# Side-chain replacements in an antibody Fv modelled against a PemK/MazF family toxin

The target was a type II toxin-antitoxin system PemK/MazF family toxin from Planctomycetota.

Target sequence: MPSTTTCKTGDVVLVRFPFTDLTTHKRRPVLVVSPNEFSARHGDIVIVPLTSRAQGREFQLDKWREAGLINPTWLKALIATVAESLVEKRLGSLHPKDEGKVASVLGTLIEAKFIG

Starting heavy (HC) and light (LC) chains, each numbered sequentially: VH: QVQLTESGPGLVAPSQSLSITCTVSGFSLTSYDVHWVRQPPGKGLEWLVVIELNGEKYYNSALKSRLSISKDNSKSQVFLKMNSLQTDDTAMYYCARTSKEDYWGQGTTLTVSS VL: DIELTQSPATLSVTPGDSVSLSCRASQSVGYGLHWYQQKSHESPRLLIKYINDLQSGIPSRFSGSGSGTDFTLSINSVETEDFGMYFCQQEKDNIYTFGGGTKLEIK

Co-folded model of the target and the binder:
């Protein structure tokens, strides 16, 4: 029986994900930002990749350890849709203290006039 | 059903080359990585190489100069070659798919002997 | 390369005992630490993936824990079917390494 992992908004999960540099299909931590209803309807999740490579301070998670991550971690300013079947492990959940940073990062990626 | 089956020469003389084929069914080689792992008699497991769904290859560093791997996606076959065989290359050779779900072949024995 | 050291090399127990098998890495590994079981004359079988994810069909008496360089496979109330070899495996940067194994045998 294949194992399935059900993702929820705010989950931090390990996925097999090609990065923007197109060189890797490594397992990488990502943040699920899609509504639960989206994954239920589509079998996909919308994610923001996470990295241990330092970015600007405004991208750094303050509570990365509490979210199940093993290194200081930054949000990447990138958004993607991936199949939920590519999730290999649930690491934890985004800490509420970091929600404002995620909102700010998403706001830099999507023009305000396209948000209803 | 997912199945992997190894086939190889059985007995090979020292200094010769090994060629082993892993034939898979129940999944596409364009969707999963395939690994080779060996086990000398009475000893532990040694990872050799992986060929990934997209064709990328990663090798055990100690054996890299002697190993090559390739695949034919349309024939569902993965090919392992090892050069310059010595008696300590005698082992059971397994191919495996170890992504989310774990599937191993039953293995094929290679004996390197004069 | 990362080396994995498993201890003890052999563990003799009576069915019903609870046991812990150790795997130490030569350097910190991320999430990529897995556990395999191999019974005599069989192919290896994945028990636990990513430190503590119990695989489908594996009894709940098996569990994994650890972080950094120290990892443990625990078997609560060993059953006769559990005797055999246990290997840890690490995965980092698409390179894989097995530990030397622990033999679990009946006392």
């Amino acid at each position: 029986m294949p194992s399935t992992t059900t993702c929820k908004t705010g989950d931090v999960v390990l996925v097999r994900f090609p990065f923007t540099d197109l060189t890797t299909h490594k397992r990488r931590p990502v943040l699920v930002v899609s509504p639960n209803e989206f994954s239920a309807r589509h079998g996909d999740i919308v994610i923001v990749p996470l990295t241990s490579r330092a970015q600007g301070r405004e991208f750094q998670l303050d509570k990365w350890r509490e979210a199940g991550l093993i290194n200081p971690t930054w949000l990447k300013a990138l958004i993607a849709t991936v199949a939920e079947s590519l999730v290999e492990k649930r690491l934890g959940s985004l800490h509420p203290k970091d929600e404002g940073k995620v909102a700010s990062v998403l706001g830099t990626l999507i023009e305000a006039k396209f948000i209803g | 059903q997912v199945q992997l089956t190894e086939s190889g020469p059985g007995l090979v003389a020292p200094s010769q080359s090994l060629s082993i084929t892993c034939t898979v069914s129940g999944f596409s080689l364009t969707s999963y990585d395939v690994h080779w792992v060996r086990q000398p008699p009475g000893k532990g497991l040694e990872w050799l190489v992986v060929i990934e769904l997209n064709g990328e290859k990663y090798y055990n560093s100690a054996l890299k100069s002697r190993l090559s791997i390739s695949k034919d996606n349309s024939k569902s076959q993965v090919f392992l070659k090892m050069n310059s065989l010595q008696t300590d290359d005698t082992a059971m050779y397994y191919c495996a798919r170890t992504s989310k779900e774990d599937y191993w072949g039953q293995g094929t024995t290679l004996t390197v002997s004069s | 390369d990362i080396e994995l050291t498993q201890s003890p090399a052999t563990l003799s127990v009576t069915p019903g005992d609870s046991v812990s098998l150790s795997c130490r890495a030569s350097q910190s590994v991320g999430y990529g630490l897995h556990w395999y079981q191999q019974k005599s004359h069989e192919s290896p079988r994945l028990l636990i993936k990513y430190i503590n994810d119990l695989q489908s069909g594996i009894p709940s008496r098996f569990s994994g824990s650890g972080s950094g360089t120290d990892f443990t496979l625990s078997i609560n109330s060993v059953e006769t079917e559990d005797f055999g070899m246990y290997f840890c495996q690490q995965e980092k940067d698409n390179i894989y390494t097995f530990g030397g194994g622990t033999k679990l045998e009946i006392k």

All structures and outcomes here were predicted by computation, and none was measured in the laboratory.

## Mutant 1

The replacements were HC serine 99 to glycine and LC tyrosine 31 to lysine. Ser99, in CDR-H3, had no lasting contact. Tyr31, in CDR-L1, lay against target Leu14, Ile70 and Leu91 and hydrogen-bonded to the target backbone at Gly68 and Ile70.

Computed binding went far down from the starting design, and the Fv could not be placed reliably. Lysine probably suited that hydrophobic patch poorly, although the glycine may have contributed.

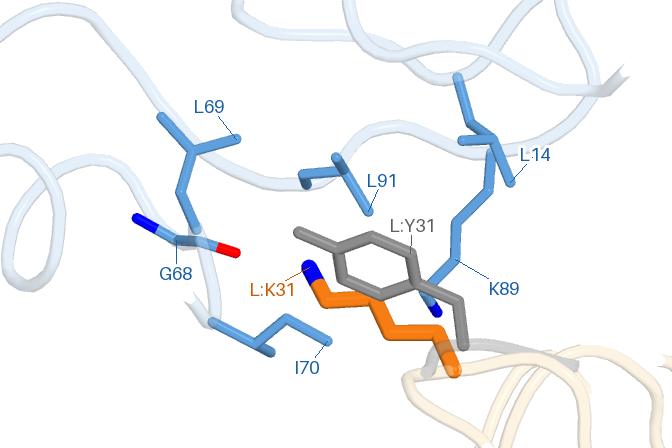
LC tyrosine 31 to lysine, overlaid on the earlier pose near target Leu14, Ile70 and Leu91, with the old side chain gray, the new one orange and target residues blue. These views use one predicted model apiece and draw its polar contacts as dashes; the text counts only contacts that most of the models share.

## Mutant 2

Next came LC glycine 30 to glutamate, at a CDR-L1 position that only grazed target Ile70.

This was a predicted gain and became the running best. Glu30 rested against Ile70, suggesting that its methylene groups supplied contact surface that glycine lacked.

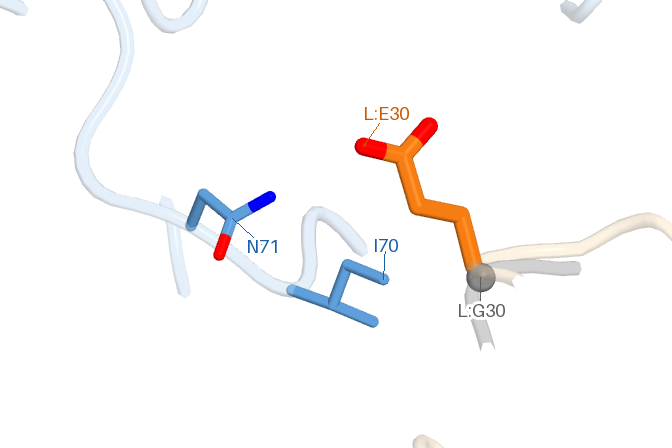
LC glycine 30 to glutamate, beside target Ile70 and Asn71.

## Mutant 3

This mutant changed LC tyrosine 50 to glutamate in CDR-L2. Tyr50 sat against target Leu14, Glu88 and Lys89, hydrogen-bonded to Arg27 and Glu88, and made a backbone hydrogen bond to Lys89.

It scored far below the running best, with no dependable pose. Losing the ring probably uncovered Leu14, and the new carboxylate may have been repelled by Glu88.

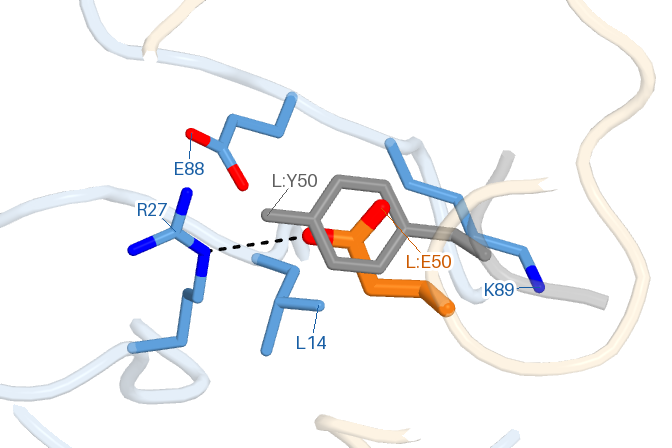
LC tyrosine 50 to glutamate, with target Leu14, Arg27, Glu88 and Lys89.

## Mutant 4

HC glutamate 52 to tryptophan accompanied LC tyrosine 50 to glutamine. Glu52, in CDR-H2, formed a salt bridge with target Arg16 and both touched and hydrogen-bonded to His25. Tyr50 covered target Leu14, Glu88 and Lys89.

The pair was computed to be strongly unfavorable, leaving the binding mode uncertain. Removing either the charge or the ring could have been responsible.

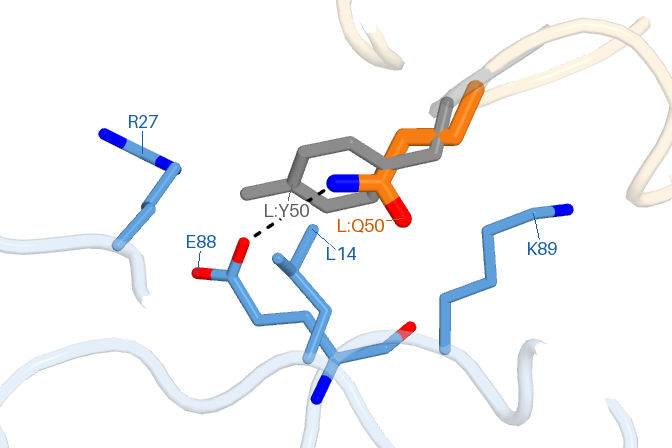
LC tyrosine 50 to glutamine, near target Leu14, Arg27, Glu88 and Lys89.

## Mutant 5

HC glutamate 52 to glutamine and asparagine 54 to aspartate were combined with LC glutamate 30 to glutamine and aspartate 53 to serine. Glu52 paired with target Arg16, Asn54 brushed His25, Glu30 touched Ile70, and Asp53 paired with Lys89.

A large predicted loss followed, and no pose was trustworthy. Neutralizing the partners of Arg16 and Lys89 was a plausible cause, though no replacement was isolated.

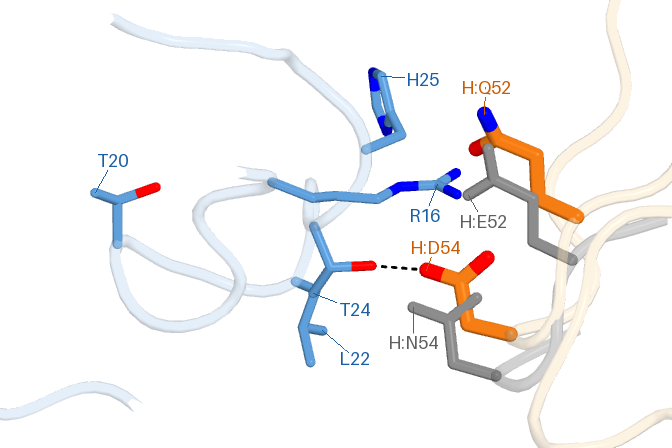
HC glutamate 52 to glutamine and asparagine 54 to aspartate, near target Arg16 and His25.

## Mutant 6

The sole replacement was LC tyrosine 31 to methionine, where the ring met target Leu14, Ile70 and Leu91.

Computed binding went down sharply, without a well-defined complex. Methionine is hydrophobic but flexible, so the patch seemed to need a broad, rigid surface as well.

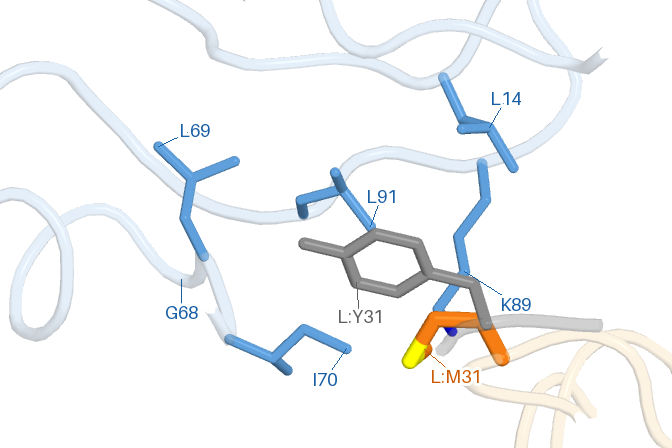
LC tyrosine 31 to methionine, among target Leu14, Ile70 and Leu91.

## Mutant 7

HC glutamate 52 to leucine joined LC tyrosine 31 to methionine, tyrosine 50 to phenylalanine and aspartate 93 to glutamine. Both tyrosines touched target Leu14, while Glu52 and Asp93 formed salt bridges with target Arg16 and Lys26, respectively.

The mutant scored well below the running best and could not be positioned with confidence. Met31 alone had done as much, so little could be inferred about the others.

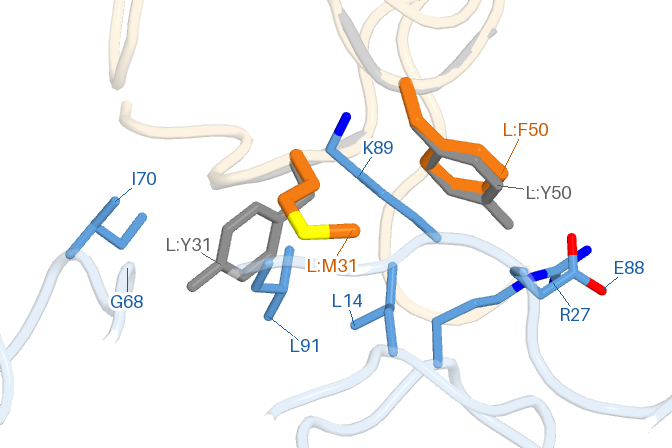
LC tyrosine 50 to phenylalanine and tyrosine 31 to methionine, overlaid on the earlier pose around target Leu14, Ile70 and Lys89.

## Mutant 8

HC leucine 53 to glutamate was paired with LC tyrosine 50 to glutamate. Leu53 skimmed target Arg16, and Tyr50 lay across Leu14, Glu88 and Lys89.

This was computed to be highly unfavorable, with no credible pose. Glu50 probably sufficed to explain it, and an acid near Arg16 did not compensate.

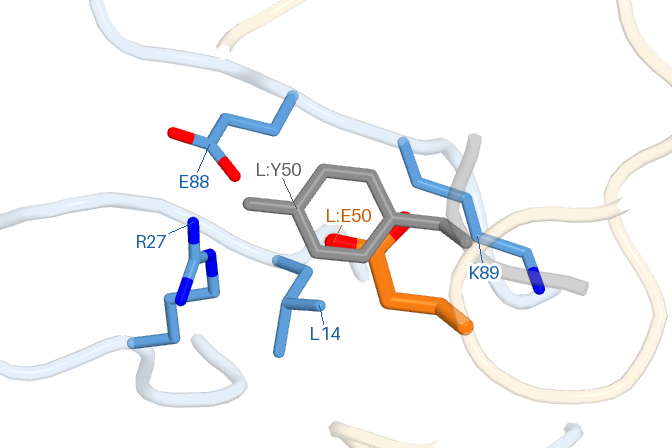
LC tyrosine 50 to glutamate, facing target Leu14, Arg27, Glu88 and Lys89.

## Mutant 9

This mutant carried only LC tyrosine 31 to valine, at the contact with target Leu14, Ile70 and Leu91.

The predicted loss was large and the placement unreliable. Short, branched valine presumably could not span the patch as a ring did.

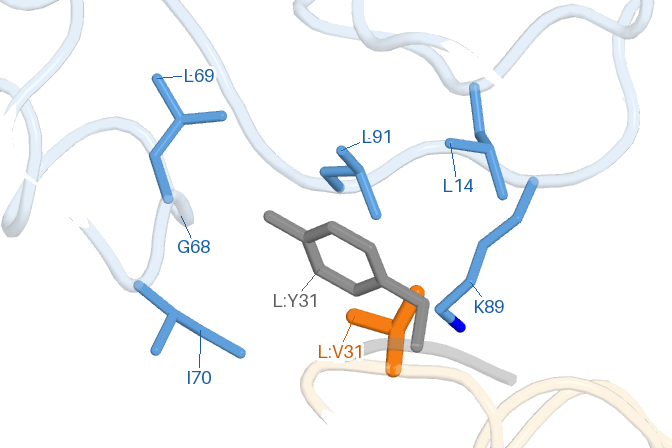
LC tyrosine 31 to valine, near target Leu14, Ile70 and Leu91.

## Mutant 10

The replacements were HC lysine 100 to serine and LC asparagine 94 to aspartate. Lys100 hydrogen-bonded to the backbone of target Ser85, and Asn94, in CDR-L3, lightly touched the target from Thr24 to Arg27.

Computed binding was essentially unchanged, so the running best stayed. Ser100 made no lasting contact, while Asp94 leaned on target Lys26 and formed a salt bridge with Arg27. The pose shifted, bringing HC Glu56 into a salt bridge with Lys26 and HC Tyr58 against it. Gains and losses may have cancelled.

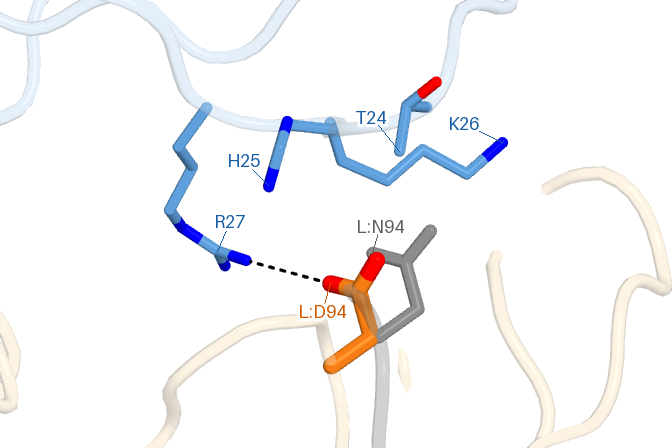
LC asparagine 94 to aspartate, beside target Thr24, His25, Lys26 and Arg27.

## Mutant 11

LC glutamate 30 to glutamine came with LC tyrosine 31 to leucine. Both old residues touched target Ile70, and Tyr31 also reached Leu14 and Leu91.

Computed binding went a long way down, and the pose was unresolved. Leucine fitted the pattern of methionine and valine, although Gln30 could have shared responsibility.

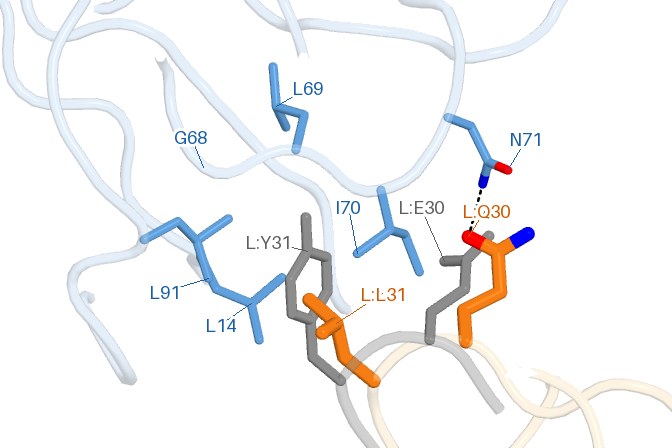
LC tyrosine 31 to leucine and glutamate 30 to glutamine, near target Leu14, Ile70 and Leu91.

## Mutant 12

LC tyrosine 50 to phenylalanine removed only the hydroxyl from a residue that hydrogen-bonded to target Arg27 and Glu88 and touched Leu14 and Lys89.

It scored about level with the running best and was not carried forward. Phe50 lay against target Leu14, Arg27, Glu88 and Lys89 and kept the backbone hydrogen bond to Lys89. The ring therefore appeared to matter more than the hydroxyl's bonds.

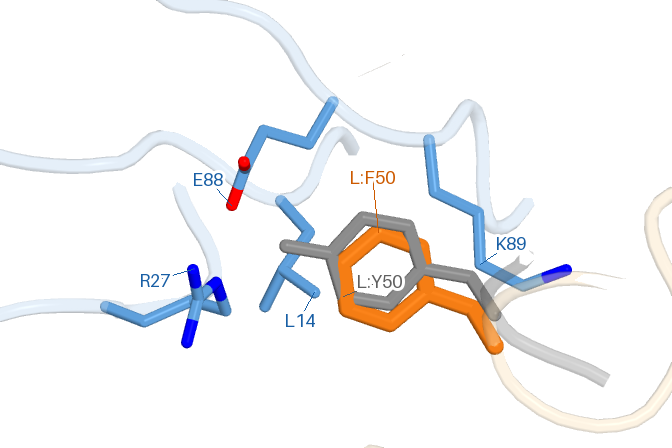
LC tyrosine 50 to phenylalanine, amid target Leu14, Arg27, Glu88 and Lys89.

## Mutant 13

HC lysine 100 to arginine accompanied LC glutamate 30 to phenylalanine, tyrosine 31 to lysine and asparagine 94 to threonine. Lys100 bonded to the target's Ser85 backbone, Glu30 and Tyr31 met Ile70, and Asn94 grazed the stretch around Lys26.

The set was a heavy predicted loss and yielded no convincing complex. Losing the ring at LC 31 was the likeliest cause, and a ring next door evidently did not make up for it.

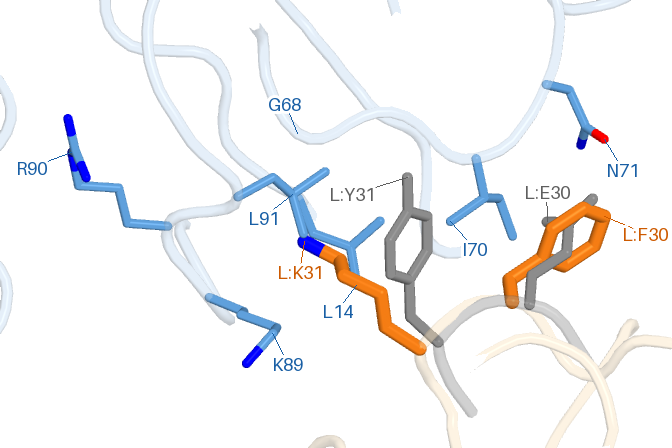
LC tyrosine 31 to lysine and glutamate 30 to phenylalanine, overlaid on the earlier pose near target Leu14, Ile70 and Leu91.

## Mutant 14

HC asparagine 54 to aspartate joined LC tyrosine 31 to valine, aspartate 93 to arginine and asparagine 94 to glutamine. Both asparagines brushed target His25, Tyr31 covered the Leu14 patch, and Asp93 paired with Lys26.

It scored far below the running best, with no settled pose. Val31 alone could account for that, though Arg93 may also have repelled target Lys26.

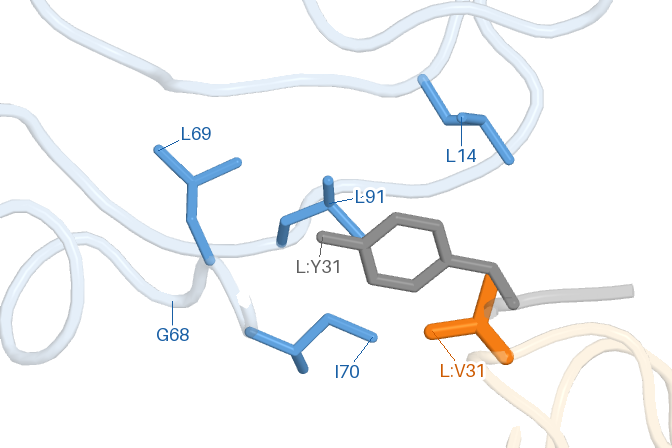
LC tyrosine 31 to valine, opposite target Leu14, Ile70 and Leu91.

## Mutant 15

HC leucine 53 to proline was combined with LC tyrosine 31 to alanine, aspartate 53 to glycine and asparagine 94 to alanine. Leu53 and Asn94 lightly touched target Arg16 and the Lys26 region, respectively. Tyr31 covered the hydrophobic patch, and Asp53 paired with target Lys89.

These were computed to be very unfavorable, and the Fv's position was uncertain. A ring and a salt-bridging acid disappeared together, so the causes could not be separated.

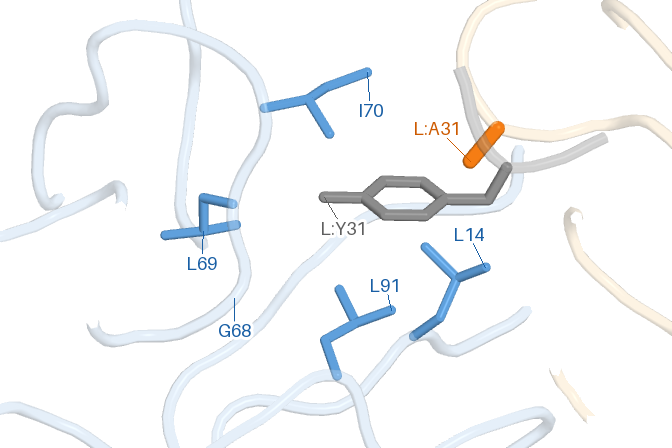
LC tyrosine 31 to alanine, near target Leu14, Ile70 and Leu91.

## Mutant 16

LC glutamate 91 to aspartate and asparagine 94 to tryptophan both lay in CDR-L3. Glu91 formed a salt bridge with target Arg27, while Asn94 skimmed Thr24 through Arg27.

Computed binding went up, making this the running best. In a shifted pose, Asp91 formed salt bridges with both target Lys26 and Arg27, plus a backbone hydrogen bond to Arg27. Trp94 rested on Lys26, and LC Tyr96 gained a hydrogen bond to it. Surrounding the lysine with an acid and a ring probably helped, but neither replacement was tested alone.

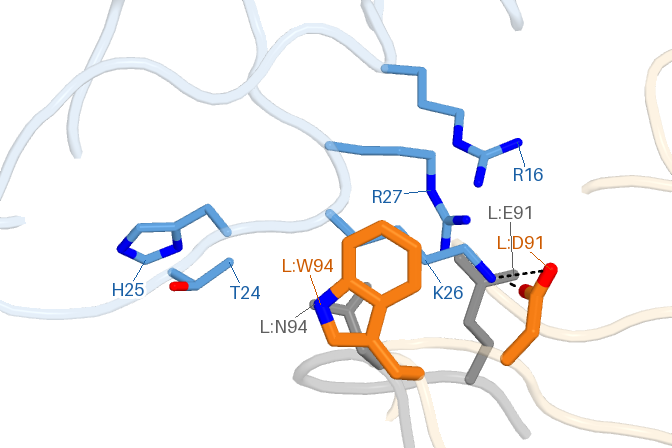
LC asparagine 94 to tryptophan and glutamate 91 to aspartate, with target Lys26 and Arg27.

## Mutant 17

HC serine 99 to isoleucine came with LC tyrosine 31 to tryptophan, tyrosine 50 to phenylalanine and tyrosine 96 to aspartate. Ser99 had no stable contact. Tyr31 covered target Leu14, Ile70 and Leu91 and hydrogen-bonded to the Ile70 backbone. Tyr50 lay against target Leu14, Arg27, Glu88 and Lys89, hydrogen-bonding to the last two, and Tyr96 hydrogen-bonded to Lys26.

The combination was a predicted gain and became the running best. Trp31 lost the hydrogen bond but extended its contacts to target Leu69 and Lys89, while Phe50 kept the ring contacts and backbone bond. Ile99 only grazed target Arg27, as Asp96 did Lys26, and LC Asp93 gained a backbone hydrogen bond to Lys26. The broader ring at LC 31 was an attractive explanation, but it was not isolated.

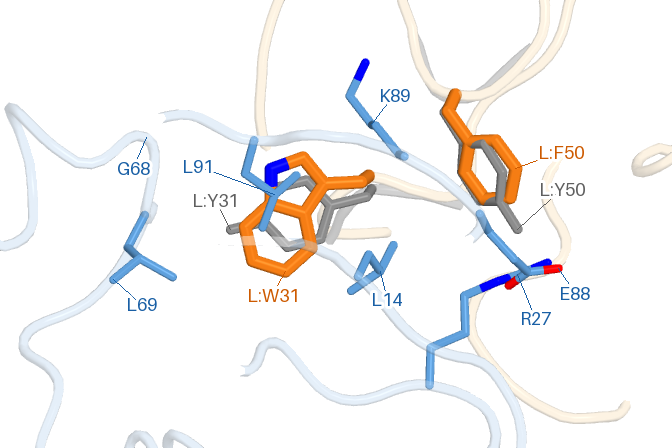
LC tyrosine 31 to tryptophan and tyrosine 50 to phenylalanine, around target Leu14, Leu69, Lys89 and Leu91.

## The resulting design

Mutant 17 was the overall best, carrying the replacements of mutants 2, 16 and 17. Its computed binding was far above that of the starting design, and its interface was predicted with confidence.

Final sequences: VH: QVQLTESGPGLVAPSQSLSITCTVSGFSLTSYDVHWVRQPPGKGLEWLVVIELNGEKYYNSALKSRLSISKDNSKSQVFLKMNSLQTDDTAMYYCARTIKEDYWGQGTTLTVSS VL: DIELTQSPATLSVTPGDSVSLSCRASQSVEWGLHWYQQKSHESPRLLIKFINDLQSGIPSRFSGSGSGTDFTLSINSVETEDFGMYFCQQDKDWIDTFGGGTKLEIK

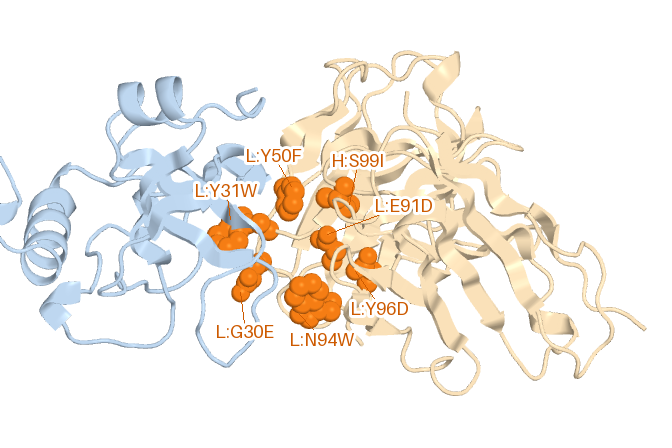
The whole final complex, with the target pale blue, the binder pale orange and side chains differing from the start as orange spheres.

## What the predictions favored

The predictions favored aromatic rings at LC 31 and 50, flanking target Leu14. Tyrosine or tryptophan suited LC 31, over Ile70 and Leu91, and tyrosine or phenylalanine suited LC 50, against Glu88 and Lys89. At LC 30, glutamate was preferred to glycine beside Ile70.

Around this core, acids met the target's basic residues: HC Asp33 and Glu52 at Arg16, LC Asp53 at Lys89, and LC Asp91 at Lys26 and Arg27, with LC Trp94 covering Lys26. The individual contributions of these residues were not established.

The clearest thing to avoid was a nonaromatic residue at LC 31 or 50, since every mutant with one showed a large predicted loss. Removing the acids at HC 52 or LC 53, or the one at LC 93, also looked risky, although that evidence came only from combined replacements.